Interviewer: The target is sodium channel toxin meuNaTx-4, from Buthidae.

Target sequence: MKNLFVTLLMIALLTEMEYAANFDDGYPIKNGCRISCIPSEHDDLCNKFCKENKAESGGCDFDADACKCWGELDGMEIWEPKSSKCNSWNDNLITKILEN

Starting minibinder sequence: MDKEVRQLANKLGYLIHLAFRALKKRGKINEEDVELVKEIHKEFRKKADKAETLEEVVKAFGEVLEKRDGEFMEELAKEILEQYLKMIQ

The predicted pose of the binder on its target:
Amino acid sequence: MKNLFVTLLMIALLTEMEYAANFDDGYPIKNGCRISCIPSEHDDLCNKFCKENKAESGGCDFDADACKCWGELDGMEIWEPKSSKCNSWNDNLITKILEN
Amino acid sequence: MDKEVRQLANKLGYLIHLAFRALKKRGKINEEDVELVKEIHKEFRKKADKAETLEEVVKAFGEVLEKRDGEFMEELAKEILEQYLKMIQ
């Protein structure tokens, strides 16, 4: 059965198929590591962190259990799989990062 | 992948997060729903990573949302639509 809201959403997207210019995503790095967070518990904390660092928004990524930022990411160090040097995940939980 | 296609895929993944956040704030997400959102997001990213055009990304988004039904899926799709409409105002 077709979902009415999905149908309306598809019509809207196909009619206004303008992409969001300069809309990137990435995982900020602290201490050489991505910032760990749990989507069900810490999504708002990641959002706060990303906005404080000039991104448009943020959230705990569902696949990586790590904080992801969206928007303009020029002012942040962004994780790259091949070049990351991570020494300690235990100190990189979003709650600890926000404690200072 | 073309930069424009990647950016649309990123935006649609973001809409899933916005909808998730809104439903969670209203107390409308249990643990089973969280796992369902994770699965939908993962399937969308997998399909979108193969997309070559903007239309293919949008089609992938619709397919993952239509694959399942039920009361939560209607709430999620409704919230995604509402977040999208807010975004383009």

All structures and binding outcomes discussed here are computed predictions, and none comes from an experiment.

The first mutant of the binder is G13D+Y84H. How does it fare?

Designer: It is predicted to strengthen binding and becomes the parent sequence. Gly13, in helix 1, has no lasting contact, whereas Asp13 forms a salt bridge with the target's Lys68, despite lying near its Asp25 and Asp61. In helix 4, Tyr84 rests against the target's Leu9, Ala12 and Leu13, and His84 keeps only Leu13. The salt bridge plausibly helps, but this pair cannot separate the two effects.

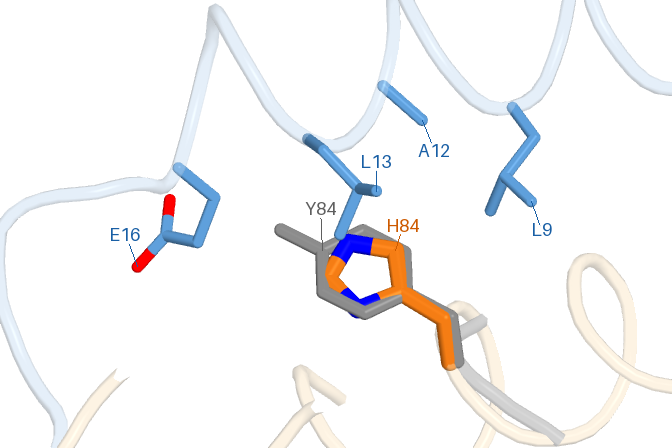
Y84H beside the target's Leu9, Ala12, Leu13 and Glu16, with the old side chain gray, the new one orange and target residues blue. Each close-up shows one of several predicted models, with close polar atoms joined by dashes; only those that persist from model to model count as bonds in the text.

Interviewer: What about R6L+R21N, both in helix 1?

Designer: That mutant is predicted to weaken binding, so the parent sequence stays. Arg6 pairs with the target's Asp24, while Leu6 finds no regular partner. Arg21 bridges to the target's Asp43 and Asp44, touches Asn47 and hydrogen-bonds to the Gly58 backbone; the shorter Asn21 only grazes Asp43. Removing positive charges that face acidic residues is the likely cost.

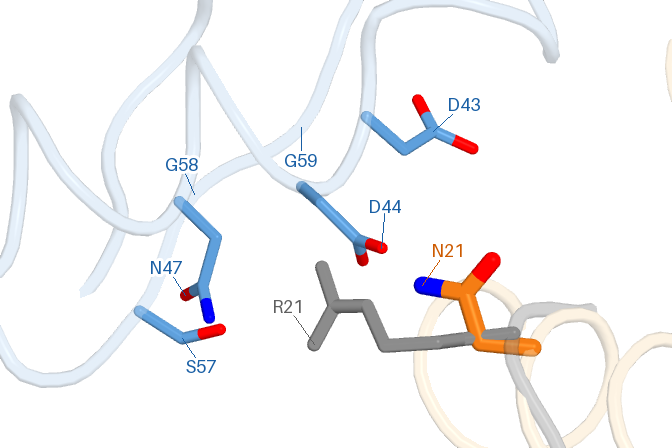
R21N with the target's Asp43, Asp44, Asn47 and Gly58.

Interviewer: How does Y14H+E66L compare?

Designer: The pair is predicted to strengthen binding, and both mutations are carried forward. In helix 1, His14 does what Tyr14 does, lying against the target's Phe23, Ser57 and Trp70 and hydrogen-bonding to Ser57. In helix 3, Leu66 keeps the contact Glu66 makes with the target's Val6, and a hydrophobic side chain may suit that neighbor better. Elsewhere, the binder's Gln7 reaches the target's Asn22, and its His84 reaches Tyr19. Neither mutation can take the credit alone.

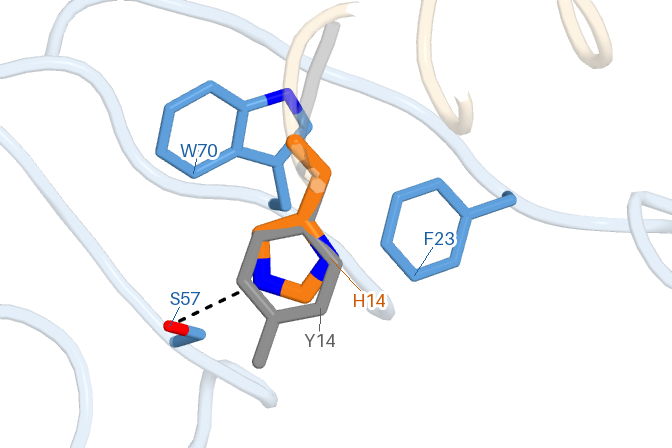
Y14H with the target's Phe23, Ser57 and Trp70.

Interviewer: What happens with D13L?

Designer: It is predicted to weaken binding sharply, and Asp13 is retained. Leucine gives up the salt bridge to the target's Lys68 and merely brushes Lys68 and Trp70. The binder's Arg45 gains a salt bridge to the target's Asp63, without making up the loss. As this is a single mutation, I infer that the aspartate is worth having even with acidic neighbors.

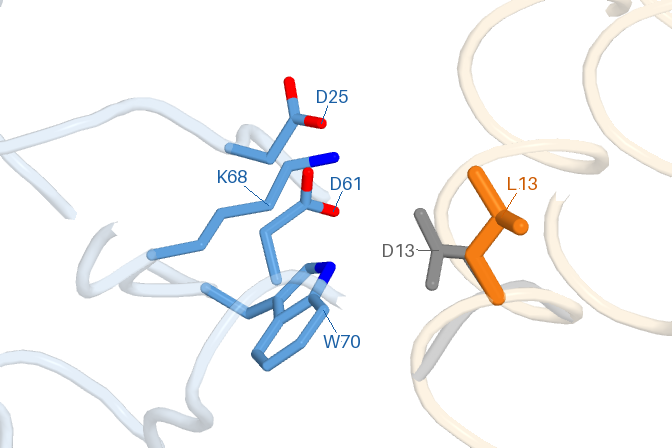
D13L among the target's Asp25, Asp61, Lys68 and Trp70.

Interviewer: And Q7N, near the start of helix 1?

Designer: This one is predicted to strengthen binding, giving a new parent sequence. Gln7 touches the target's Ala20 and Asn22 and hydrogen-bonds to Asp24 and the Asn22 backbone. Asn7 instead bonds to the backbone of Ala21 and Phe23, nestling against Asn22 and Phe23. The binder's Lys3 also gains a hydrogen bond to the target's Asn22 and a salt bridge to Asp24, though helix 4 loses touch with the target's Tyr19. The shorter amide seems to fit this loop better.

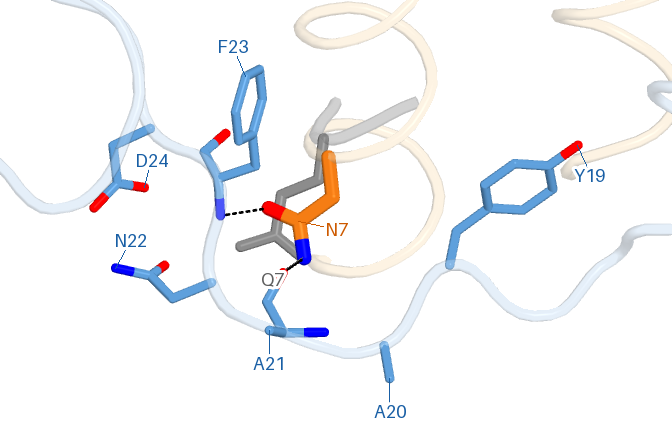
Q7N along the target's loop from Tyr19 to Asp24.

Interviewer: What does H14K+R21M do?

Designer: It is predicted to weaken binding greatly, and is dropped. Lys14 stays against the target's Phe23 and Trp70 but trades the Ser57 hydrogen bond for a salt bridge to Glu56. Met21 touches the target's Asp43 and Asn47, yet cannot reproduce arginine's salt bridges or its bond to Gly58. An uncharged chain probably suits that acidic patch poorly, though Lys14 may share the blame.

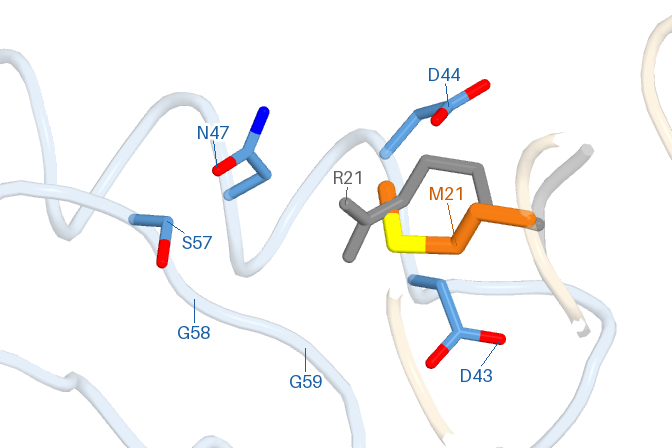
R21M with the target's Asp43, Asp44, Asn47 and Gly58.

Interviewer: How about V58I, in helix 3?

Designer: Predicted binding is essentially unchanged, so Val58 stays. Valine already sits against the target's Met10, Leu13 and Leu14, and isoleucine adds Met17. Either branched hydrophobic residue appears adequate for this greasy surface.

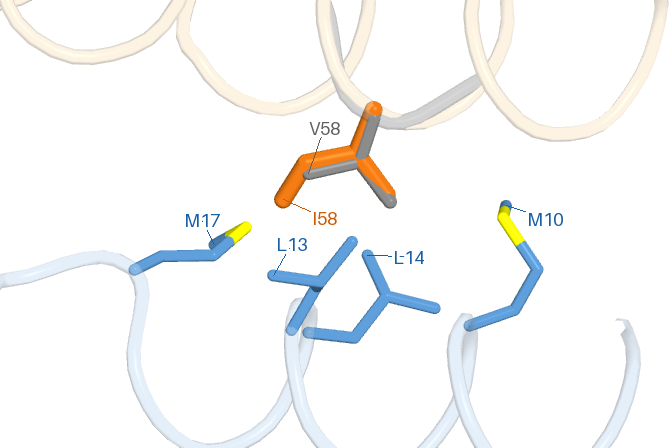
V58I against the target's Met10, Leu13, Leu14 and Met17.

Interviewer: What is the outcome for H17Y+V37Y?

Designer: Together they are predicted to weaken binding, and neither is kept. His17, in helix 1, touches the target's Gly59, Phe62 and Trp70; Tyr17 loses Phe62 and gains a hydrogen bond to Asp43. In helix 2, Tyr37 meets the target's Phe62 as Val37 does. The binder's Lys24 and Lys25 gain salt bridges, while its Lys3 lets go of the target's Asn22 and Asp24. The bulkier rings may shift how the binder sits.

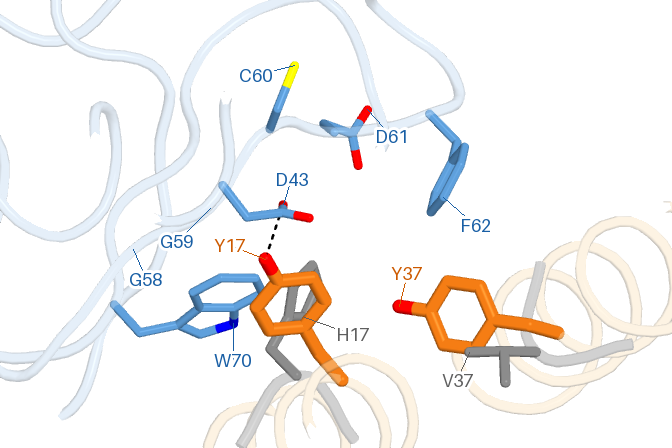
H17Y and V37Y near the target's Asp43, Gly59, Phe62 and Trp70.

Interviewer: And if the mutant is D13K+L18I?

Designer: That is predicted to weaken binding, so the parent sequence stands. Lys13 pairs with the target's Asp25 instead of Lys68. Further along helix 1, Leu18 only skims the target's Ser57, and Ile18 makes no persistent contact. Taken with D13L, this suggests that Lys68 is the more useful partner, although the second mutation clouds the comparison.

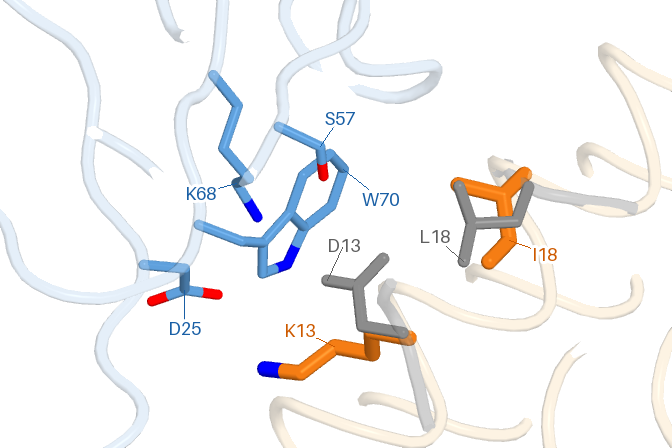
D13K and L18I with the target's Asp25, Ser57, Lys68 and Trp70.

Interviewer: Does E74T, in helix 4, make a difference?

Designer: Hardly any in predicted binding, and it is not adopted. Glu74 has only glancing contact with the target's Lys2, Asn3 and Phe5, while Thr74 settles against Phe5. This edge of the interface seems to contribute little either way.

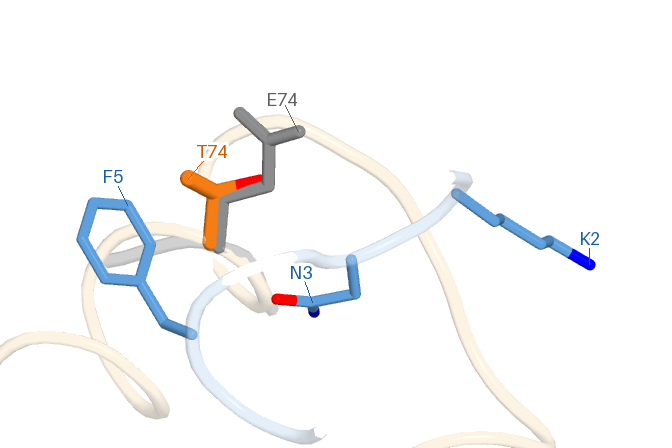
E74T near the target's Lys2, Asn3 and Phe5.

Interviewer: What about K78W, a turn further along?

Designer: Predicted binding holds level, so Lys78 remains. Both side chains lie against the target's Phe5, for which lysine's long hydrocarbon stem may be enough. The binder's helix 3 gains contacts with the target's Lys2 and Asn3, while the binder's Lys3 loses its links to Asn22 and Asp24.

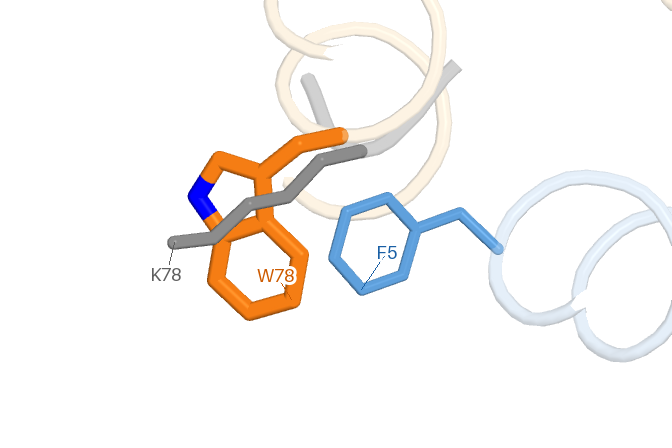
K78W beside the target's Phe5.

Interviewer: How does K42F, in helix 2, fare?

Designer: It leaves predicted binding about where it is, and is set aside. Phenylalanine touches the target's Asp63 just as lysine does. Lys42 makes no salt bridge there, which may be why its charge is dispensable.

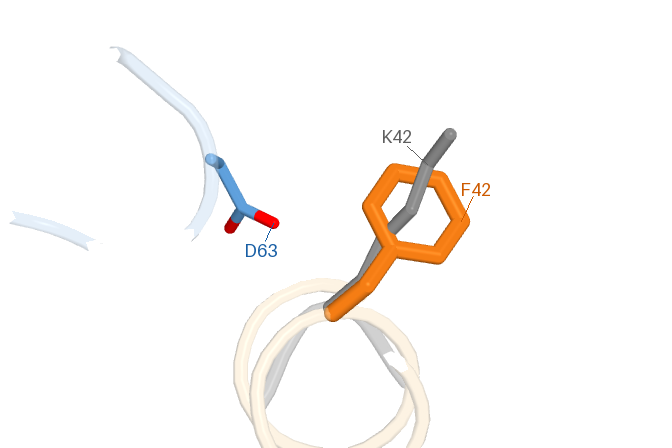
K42F beside the target's Asp63.

Interviewer: What comes of K11A+R21M?

Designer: This mutant is predicted to weaken binding severely and is discarded. In helix 1, Ala11 preserves the contact Lys11 has with the target's Phe23. Met21 only touches the target's Asp43, losing the salt bridges and the Gly58 bond. Every mutant lacking Arg21 fares worse in the predictions, which points to the arginine, although each carries another mutation too.

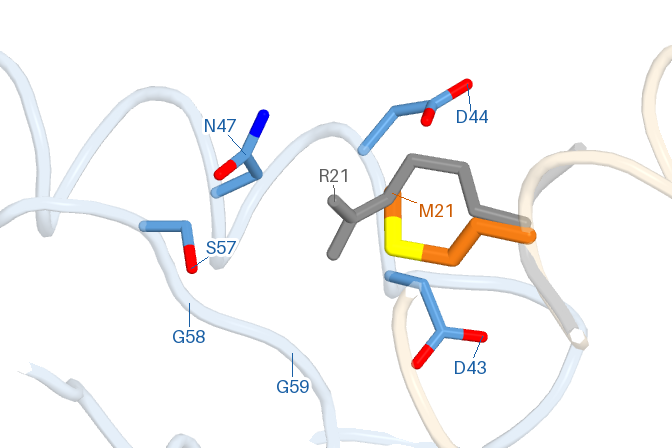
R21M shown with the target's Asp43, Asp44, Asn47 and Gly58.

Interviewer: And K38W, in helix 2?

Designer: It is predicted to weaken binding by a wide margin, so Lys38 is kept. Tryptophan retains lysine's contact with the target's Phe62 and even adds a hydrogen bond to Asp63, so the local contacts don't explain the result. Further away, the binder's Lys3 loses the target's Asp24, and its Asn10 loses a backbone hydrogen bond to Trp70. The large ring might displace the binder, but that is a guess.

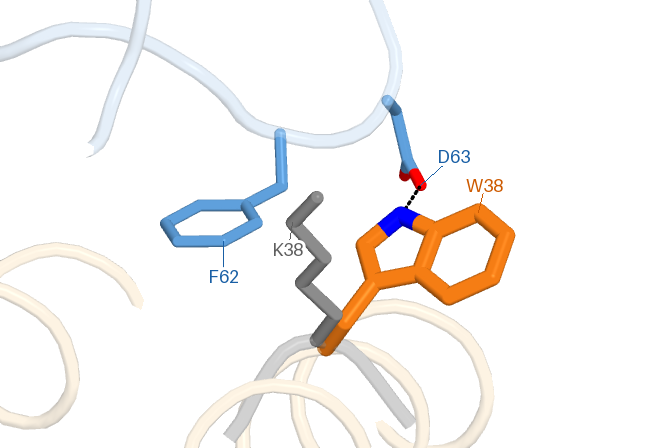
K38W with the target's Phe62 and Asp63.

Interviewer: What does K11R+F20W give?

Designer: No appreciable change in predicted binding, and the parent sequence stays. Arg11 keeps the target's Phe23 and adds Tyr19. Trp20, also in helix 1, keeps the hold Phe20 has on the target's Pro39 and Phe62 and adds Asp43. Meanwhile the binder's Arg21 loses its salt bridge to the target's Asp44, so gains and losses may cancel.

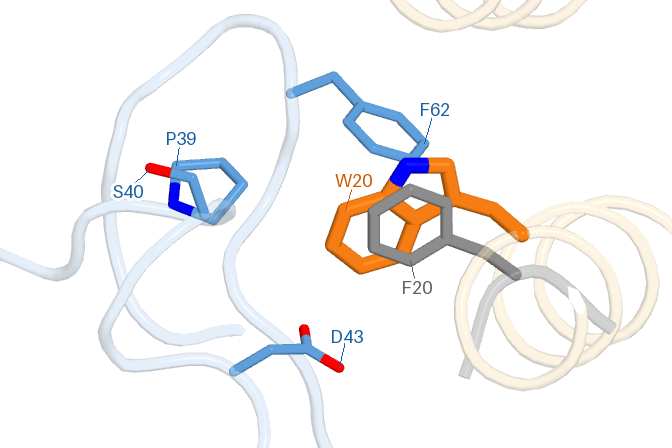
F20W among the target's Pro39, Ser40, Asp43 and Phe62.

Interviewer: How does N7S+N10A compare?

Designer: The combination is predicted to weaken binding, so both asparagines stay in helix 1. Ser7 touches the target's Ala20 and still bonds to the Phe23 backbone, but loses the bond to Ala21. Ala10 keeps the contacts with the target's Phe23 and Asp25 and the backbone bond to Trp70, but lacks Asn10's hydrogen bond to the Phe23 backbone. The amides probably help anchor this loop, though their shares are unresolved.

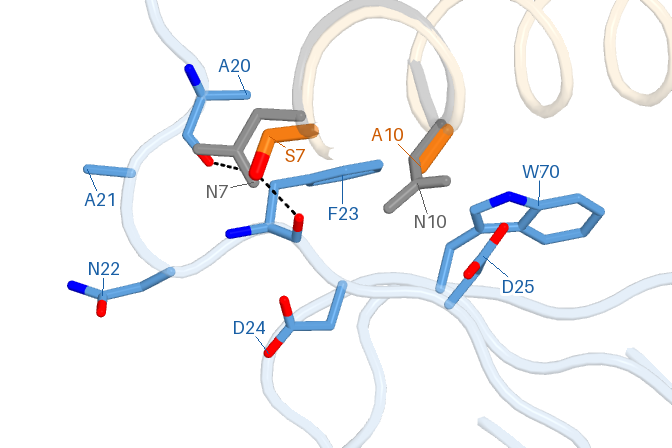
N7S and N10A with the target's Ala21, Asn22, Phe23, Asp25 and Trp70.

Interviewer: What about K59Y+L65V, in helix 3?

Designer: Predicted binding is much the same, and neither is taken up. Tyr59 leans on the target's Met10, which Lys59 scarcely reaches. Val65 keeps Leu65's contact with the target's Val6 and adds Lys2. Possibly offsetting this, the binder's Phe61 loses the target's Leu13, and its Lys3 loses Asp24.

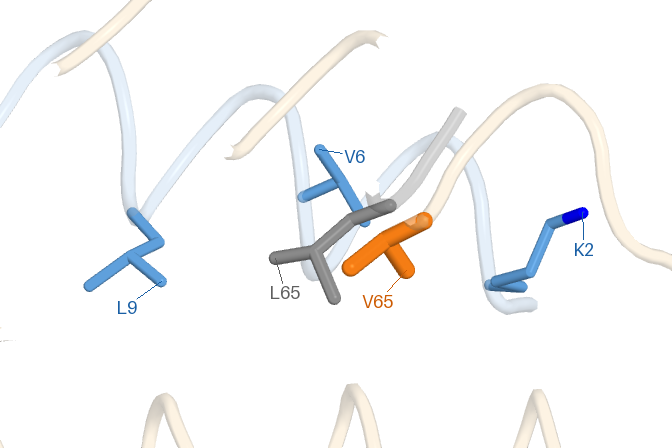
L65V near the target's Lys2, Val6 and Leu9.

Interviewer: Which design is best overall?

Designer: The one carrying Q7N+G13D+Y14H+E66L+Y84H. It is predicted to strengthen binding greatly relative to the start, and its modelled interface is confident.

Final minibinder sequence: MDKEVRNLANKLDHLIHLAFRALKKRGKINEEDVELVKEIHKEFRKKADKAETLEEVVKAFGEVLLKRDGEFMEELAKEILEQHLKMIQ

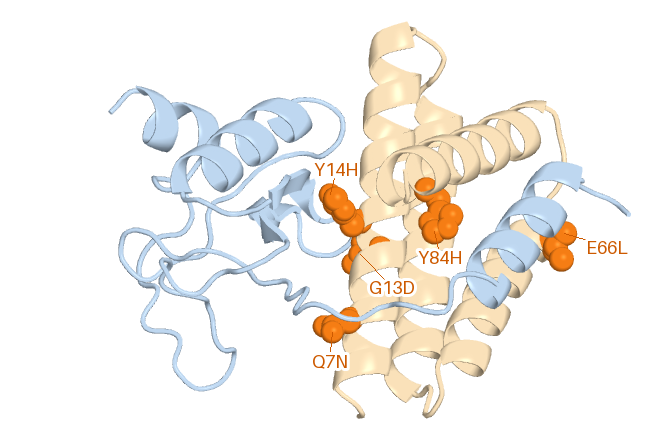
The whole final complex, with the target pale blue, the binder pale orange and side chains that differ from the start as orange spheres.

Interviewer: So what does this target want from a binder?

Designer: The predictions favor a helix 1 with well-placed polar side chains. That means an acid at binder position 13 for the target's Lys68, and arginine at 21 for its Asp43, Asp44 and Gly58 backbone. Asparagines at 7 and 10 suit the target's backbone around Ala21 and Phe23, while histidines at 14 and 17 lie against its Trp70.

They also favor hydrophobic cover for the target's helix from Phe5 to Leu14, supplied by the binder's Val58, Phe61, Leu65, Leu66 and Leu81. Added contacts at binder positions 58, 59, 74 and their surroundings bring no clear predicted gain.

They disfavor leucine at 13 and tryptophan at 38, each tested alone. On the less certain evidence of paired mutations, they also argue against replacing Arg21, reversing the charge at 13, shrinking the asparagines, and putting tyrosines at 17 and 37.